A minibinder for a nucleotidyl transferase domain

The target is a polymerase nucleotidyl transferase domain-containing protein from a Syntrophomonadaceae bacterium, possibly just one domain of it, with the sequence: MAIEHVNTLSEKLLHRFDPVMVLLFGSYAKGNNHMDSGVDLCLVVEAETPEIRQQLEYEIEHFLYSEEDILPVDVIVYSKQEWSENIGDPASFATHILKDGVVLYERQ

The starting design is a helical minibinder of 77 residues: LSPLLQEGARVVLELLEETGGDYTAADVRAAANAVIDRHFAENGAPPEERQEMMKEDMFKGMLMLARQLRRERRAAQ

In silico complex, binder last:
Amino acid sequence: MAIEHVNTLSEKLLHRFDPVMVLLFGSYAKGNNHMDSGVDLCLVVEAETPEIRQQLEYEIEHFLYSEEDILPVDVIVYSKQEWSENIGDPASFATHILKDGVVLYERQ
Amino acid sequence: LSPLLQEGARVVLELLEETGGDYTAADVRAAANAVIDRHFAENGAPPEERQEMMKEDMFKGMLMLARQLRRERRAAQ
């Protein structure tokens, strides 16, 4: 049920926002979720400026908030540039997501 | 998980607990940046362009980790 809901949510995000990548991380990615654990999603998006990425992040958050929702969902959004520059740094959160997460979608 | 992310998540968690959830994004960003700037002062700062990228990544990570910890505490009560 929960994994099927996550996949459905990912498909909605793909259609609405056309991200470059969607990753699941946190307790759900590890299979160690609790009764009120949130679903943690990471989206990598096309955004030419930080301001455009911030606007997309706002829209994505509102979309997810407006979903009538079996599970709480948190999202973090990177532009392609932000993602690529941070995943080379072993201290970054992006590297943590990539190492421990599950790629649900990646654009070819 | 890096020590910087762990320290920052703890600091942000304290902010979330102190405000009872009545915080702004600016409040969280200021708390996160203070931790990051102390790290830079102690260990050397990267070029300013890279500092901004790191601050954005770390702010997001620290907040998300803090929210997860807060949810887990409330579930355990």

The site on the target combines a strand surface bearing Asp40, Asp74, Ile76 and Tyr78 with the helices and loop that run from Gln81 to His96. Phe25 and Arg53 also line it. The binder lays its third helix across this surface, while its N-terminus meets the target's Ala91, Phe93 and His96. All structures and binding effects described here are inferred by computation, not observed. Each step edits the binder in the best design so far and is judged against that design.

The first step pairs Met53Leu with Glu72Arg and is predicted to improve binding. In the binder's third helix, Met53 rests against the target's Glu85, and leucine touches Glu82 as well. Position 72 makes no lasting contact with either side chain, although arginine may suit the acidic surface nearby. The two effects cannot be separated, and both edits are carried forward.

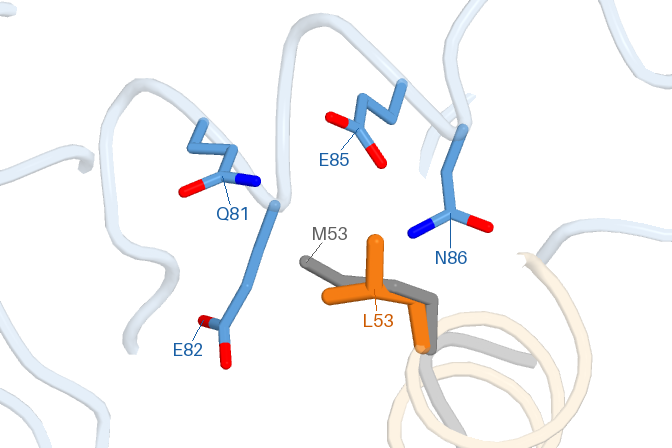
Met53Leu beside the target's Glu82, Glu85 and Asn86, with the old side chain in gray, the new one in orange and target residues in blue. Throughout, dashed lines are the polar contacts of just the one model drawn; only those that persist from model to model count as bonds in the text.

Asp57Tyr with Ala75Gly is predicted to diminish binding greatly, and no reliable pose emerges. The binder's Asp57 hydrogen bonds to the target's Tyr78 and to the backbone of Phe93 and Ala94, fitting closely against Asn86 and Ser92. A tyrosine ring probably cannot fit there or reproduce those bonds. The binder's Ala75 only grazes the target's Asp36, but glycine could weaken the helix, so neither edit can be blamed alone. Both are discarded.

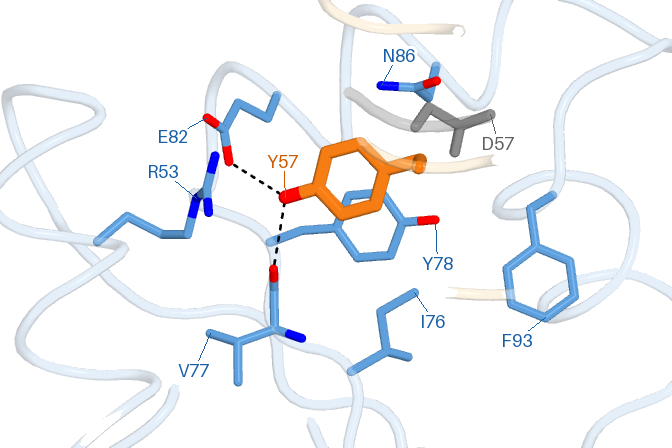
Asp57Tyr near the target's Tyr78, Asn86 and Phe93.

Leu5Phe, in the first helix, leaves predicted affinity about the same. Both side chains lie against the target's Phe93. The binder's Ser2 gains a backbone hydrogen bond with the target's Ala91, while the binder's Leu65 loses touch with Phe93. Either hydrophobic residue seems adequate here, and leucine stays.

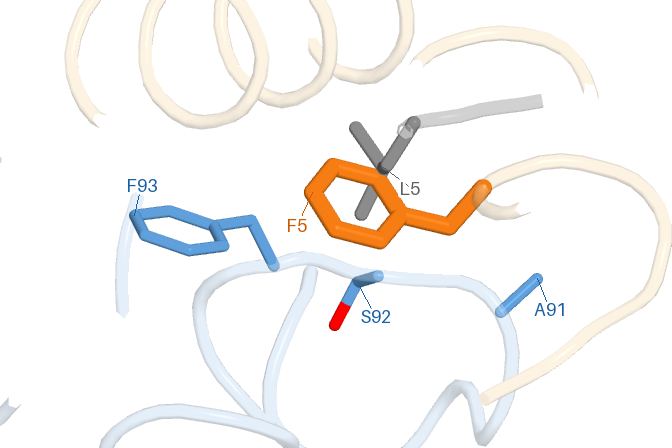
Leu5Phe beside the target's Ala91, Ser92 and Phe93.

With Lys60Leu, predicted affinity is lower. The binder's Lys60 lies across the target's Ile76 and Tyr78 and forms a salt bridge with the target's Glu57, despite sitting near the like charge of Arg53. Leucine keeps the nonpolar contacts and adds one with that arginine, but gives up the salt bridge. Packing alone appears not to replace the charged tip, so lysine is retained.

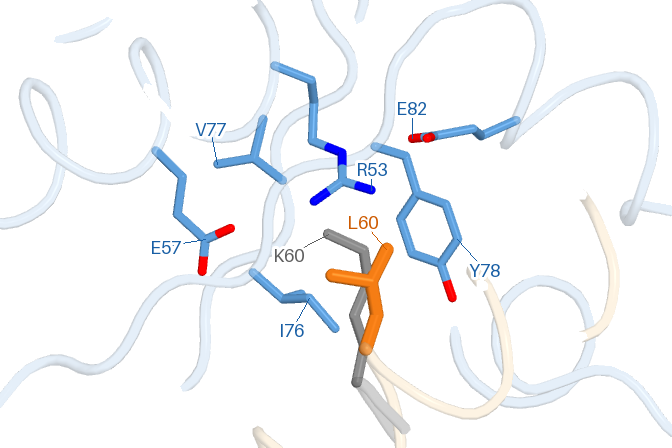
Lys60Leu among the target's Arg53, Glu57, Ile76 and Tyr78.

Glu56Asp and Lys60His together are predicted to bind far worse. At binder position 56, aspartate preserves the salt bridge to the target's Arg53 but sits close to the negative charge of Glu82. Histidine at 60, shorter than lysine and mostly neutral, still touches the target's Ile76 but loses Tyr78 and the bridge to Glu57. Either change could contribute, and neither is adopted.

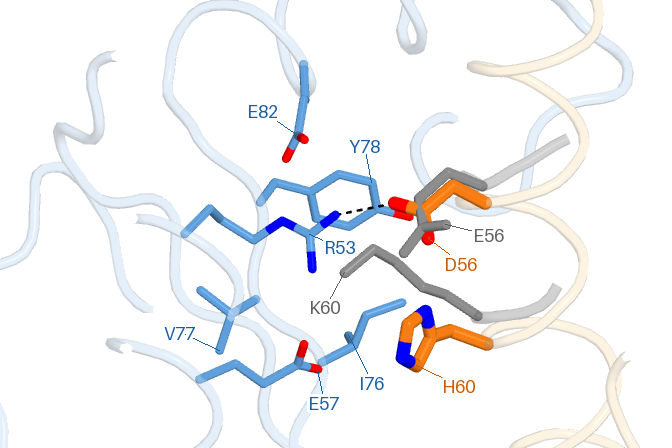
Lys60His and Glu56Asp near the target's Arg53, Glu57, Ile76 and Glu82.

The next step, Asp57Asn, is predicted to impair binding severely, leaving no dependable pose. Asparagine is almost the size of aspartate, but it is neutral and replaces one accepting oxygen with a hydrogen bond donor. The backbone NH groups of the target's Phe93 and Ala94, at the start of a helix, are natural partners for a carboxylate. Since both this close mimic and the tyrosine variant lose the pose, the site probably needs the carboxylate itself. Aspartate remains.

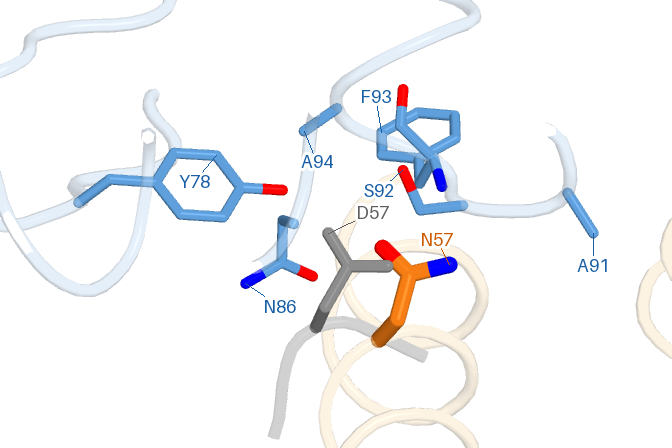
Asp57Asn beside the target's Tyr78, Ser92, Phe93 and Ala94.

For Leu1Met, the predicted effect is negligible. Leucine and methionine both lean on the target's His96 from the loop at the binder's N-terminus. This flexible end seems indifferent to the exact shape of the nonpolar side chain, and the edit is not taken up.

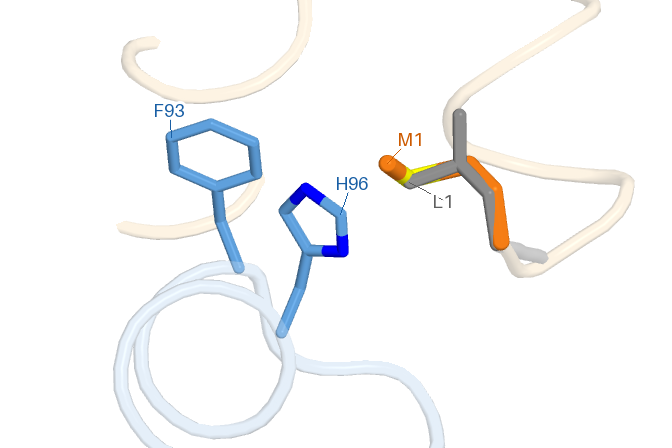
Leu1Met near the target's Phe93 and His96.

Arg71Gln is predicted to diminish binding. Late in the third helix, the binder's Arg71 touches the target's Gly38 and forms salt bridges with Asp40 and Asp74. Glutamine, shorter and uncharged, holds no steady contact, and the binder's Met64 and Gln68 also stop packing against that Asp40. A long cationic side chain appears to secure this end of the helix, so arginine stays.

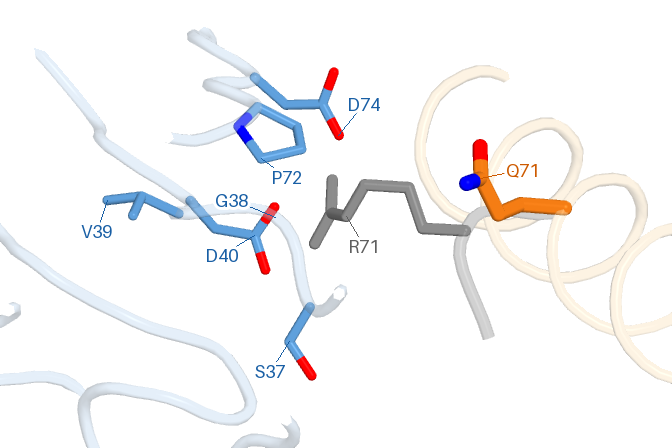
Arg71Gln near the target's Gly38, Asp40 and Asp74.

Lys60Asp has a strongly negative predicted effect, and the binder can no longer be placed with confidence. Aspartate lacks the hydrocarbon stretch that lysine lays over the target's Ile76 and Tyr78, and it brings a negative charge toward the target's Glu57 and Glu82. Any attraction to the target's Arg53 seems insufficient to compensate. The edit is dropped.

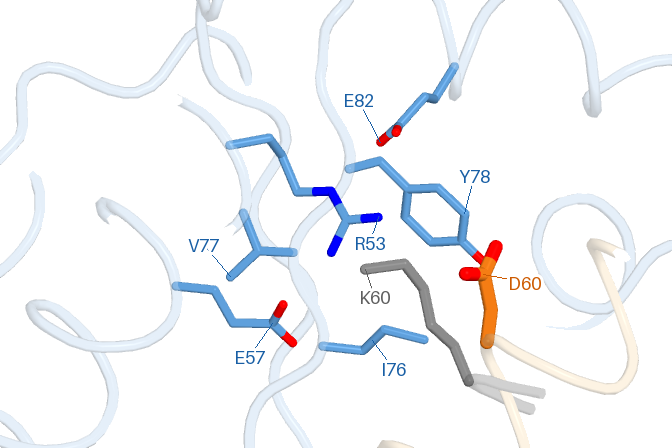
Lys60Asp among the target's Arg53, Glu57, Ile76 and Glu82.

The Gly61Arg variant is predicted to bind worse. Glycine, in the middle of the third helix, only brushes the target's Ile76 and Phe93. Arginine contacts Phe93 and hydrogen bonds to the backbone of Ala91 and Ser92, but the pose shifts. The binder's Leu1 and Leu5 come away from the target's His96 and Phe93, and its Arg29 approaches the target's Arg53. These costs plausibly outweigh the new bonds, and the edit is set aside.

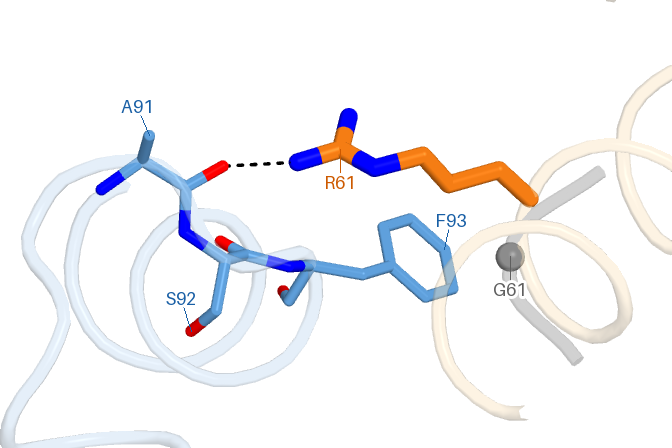
Gly61Arg beside the target's Ala91, Ser92 and Phe93.

Predicted affinity hardly moves with Leu65Ala. The binder's Leu65 touches the target's Phe93, which alanine does not reach. The contact looks dispensable, or is offset by adjustments such as a new hydrogen bond from the binder's Tyr23 to the target's Glu61. The best design so far is unchanged.

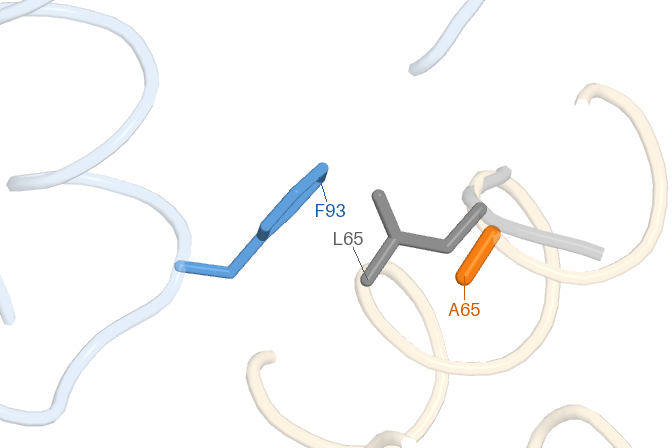
Leu65Ala beside the target's Phe93.

Combining Met64Val with Arg71Tyr is predicted to impair binding. The binder's long, pliable Met64 spreads over the target's Phe25, Asp40, Asp74, Val75, Ile76 and Phe93, whereas valine reaches only Phe93. Tyrosine at 71 trades the salt bridges to both aspartates for contact with the target's His34. That loss echoes Arg71Gln, so the share due to valine is uncertain. Neither edit is kept.

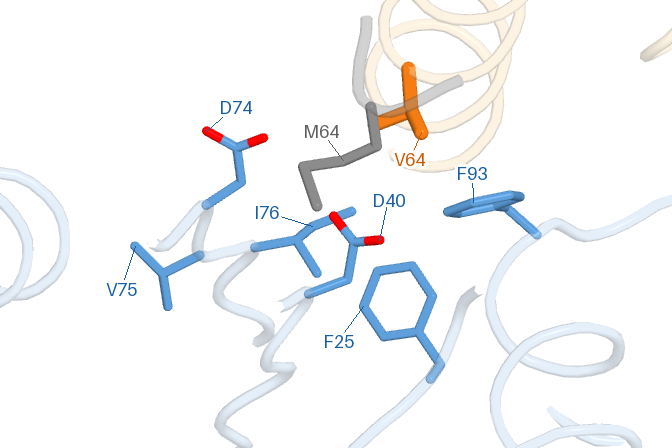
Met64Val among the target's Phe25, Asp74, Ile76 and Phe93.

Phe40Leu, in the binder's second helix, is predicted to boost binding. Neither side chain makes a stable contact with the target. Elsewhere, the binder's Lys55 gains a hydrogen bond to the target's Asn86 and a salt bridge to Asp89, while the binder's Leu53 leaves Glu82 and Glu85. The contacts offer no direct explanation, though the binder's helices may settle differently. The edit joins the best design so far.

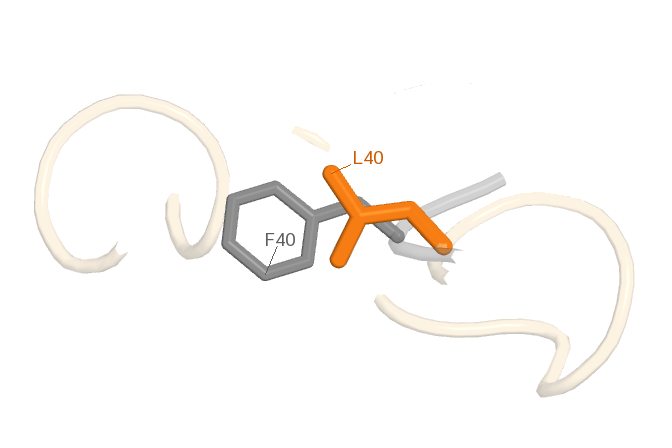
Phe40Leu, with the old binder laid onto the new pose and no target residue close enough to draw.

For Gly61Trp, the predicted effect is positive. Where glycine offers almost no surface, tryptophan packs against the target's Phe93. The pose shifts, bringing the binder's Ser2 and Leu4 onto the target's Ala91, while the binder's Lys55 gives up its recent contacts. Arginine also reaches Phe93 and moves the pose, so filling the space is not enough. A neutral aromatic ring seems better suited to this nonpolar patch, although it is tried in a design that now includes Phe40Leu. Tryptophan is carried forward.

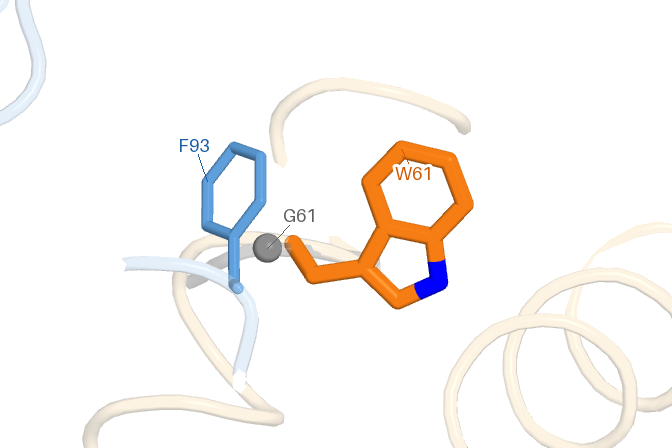
Gly61Trp beside the target's Phe93.

Leu15Met makes no appreciable difference to predicted binding. This first-helix position has no consistent target contact with either residue. A hydrogen bond appears between the binder's Gln68 and the target's Asp74 without evident benefit, and leucine is retained.

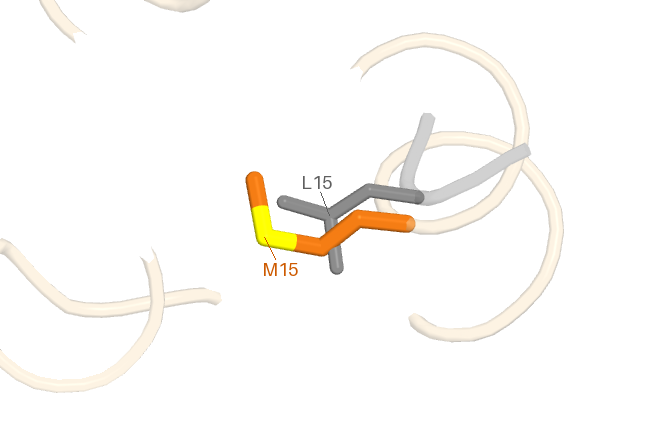
Leu15Met, with no target residue close enough to draw.

With Lys60Glu, predicted affinity is far lower and no trustworthy pose is found. In the best design so far, Lys60 lies against the target's Ile76, Tyr78 and Phe93 and donates a hydrogen bond to the backbone of Val77. Glutamate is longer than aspartate, but it cannot donate that bond and again reverses the charge. All the replacements tried at this position suggest a need for both reach and a positive tip. Lysine stays.

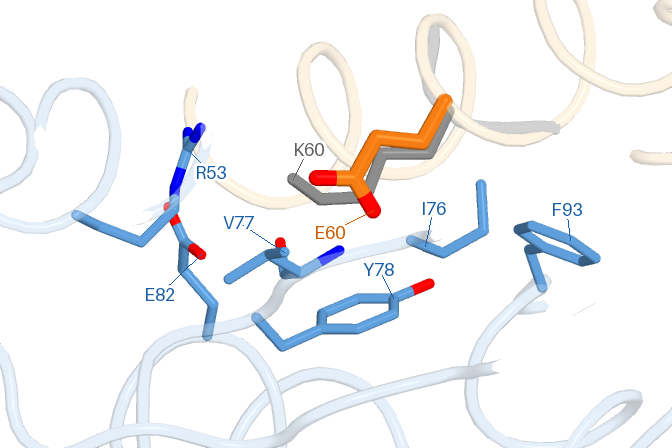
Lys60Glu laid onto the earlier design's pose, among the target's Arg53, Ile76, Val77 and Tyr78.

The best design overall carries Phe40Leu, Met53Leu, Gly61Trp and Glu72Arg. It is predicted to bind far better than the starting design, with a confidently modelled interface, and its sequence is: LSPLLQEGARVVLELLEETGGDYTAADVRAAANAVIDRHLAENGAPPEERQELMKEDMFKWMLMLARQLRRRRRAAQ

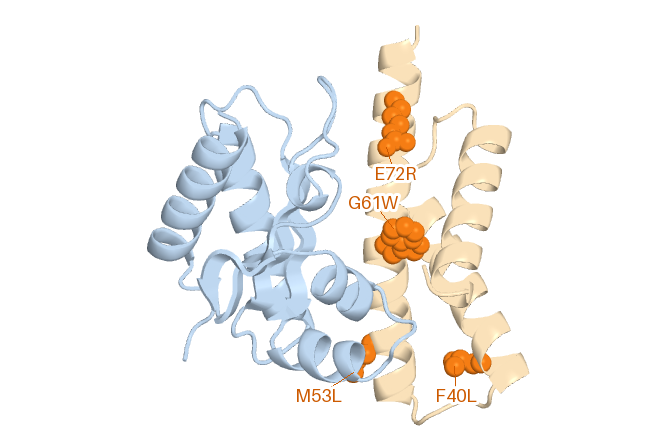
The whole final complex, with the target in pale blue, the binder in pale orange and the side chains that differ from the start as orange spheres.

Against this target, the predictions favor a helix anchored by precise polar contacts. Binder position 57 calls for aspartate, which bonds to the target's Tyr78 and the backbone of Phe93 and Ala94. Position 60 favors lysine, with its stem on the target's Ile76 and Tyr78 and its charged tip free to bond. Position 71 favors arginine facing the target's Asp74.

Nonpolar packing centers on the target's Phe93. Tryptophan at binder position 61 suits it, and methionine at 64 extends the contact to Phe25 and Ile76, though its contribution is not isolated. Binder positions 1, 5, 15 and 65 tolerate the nonpolar swaps tried. Leucine is favored at 40, away from the interface, while leucine at 53 and arginine at 72 are supported only as a pair. The predictions argue against giving up the binder's carboxylate at 57, placing a neutral or especially an acidic residue at 60, putting arginine at 61, or removing the positive charge at 71.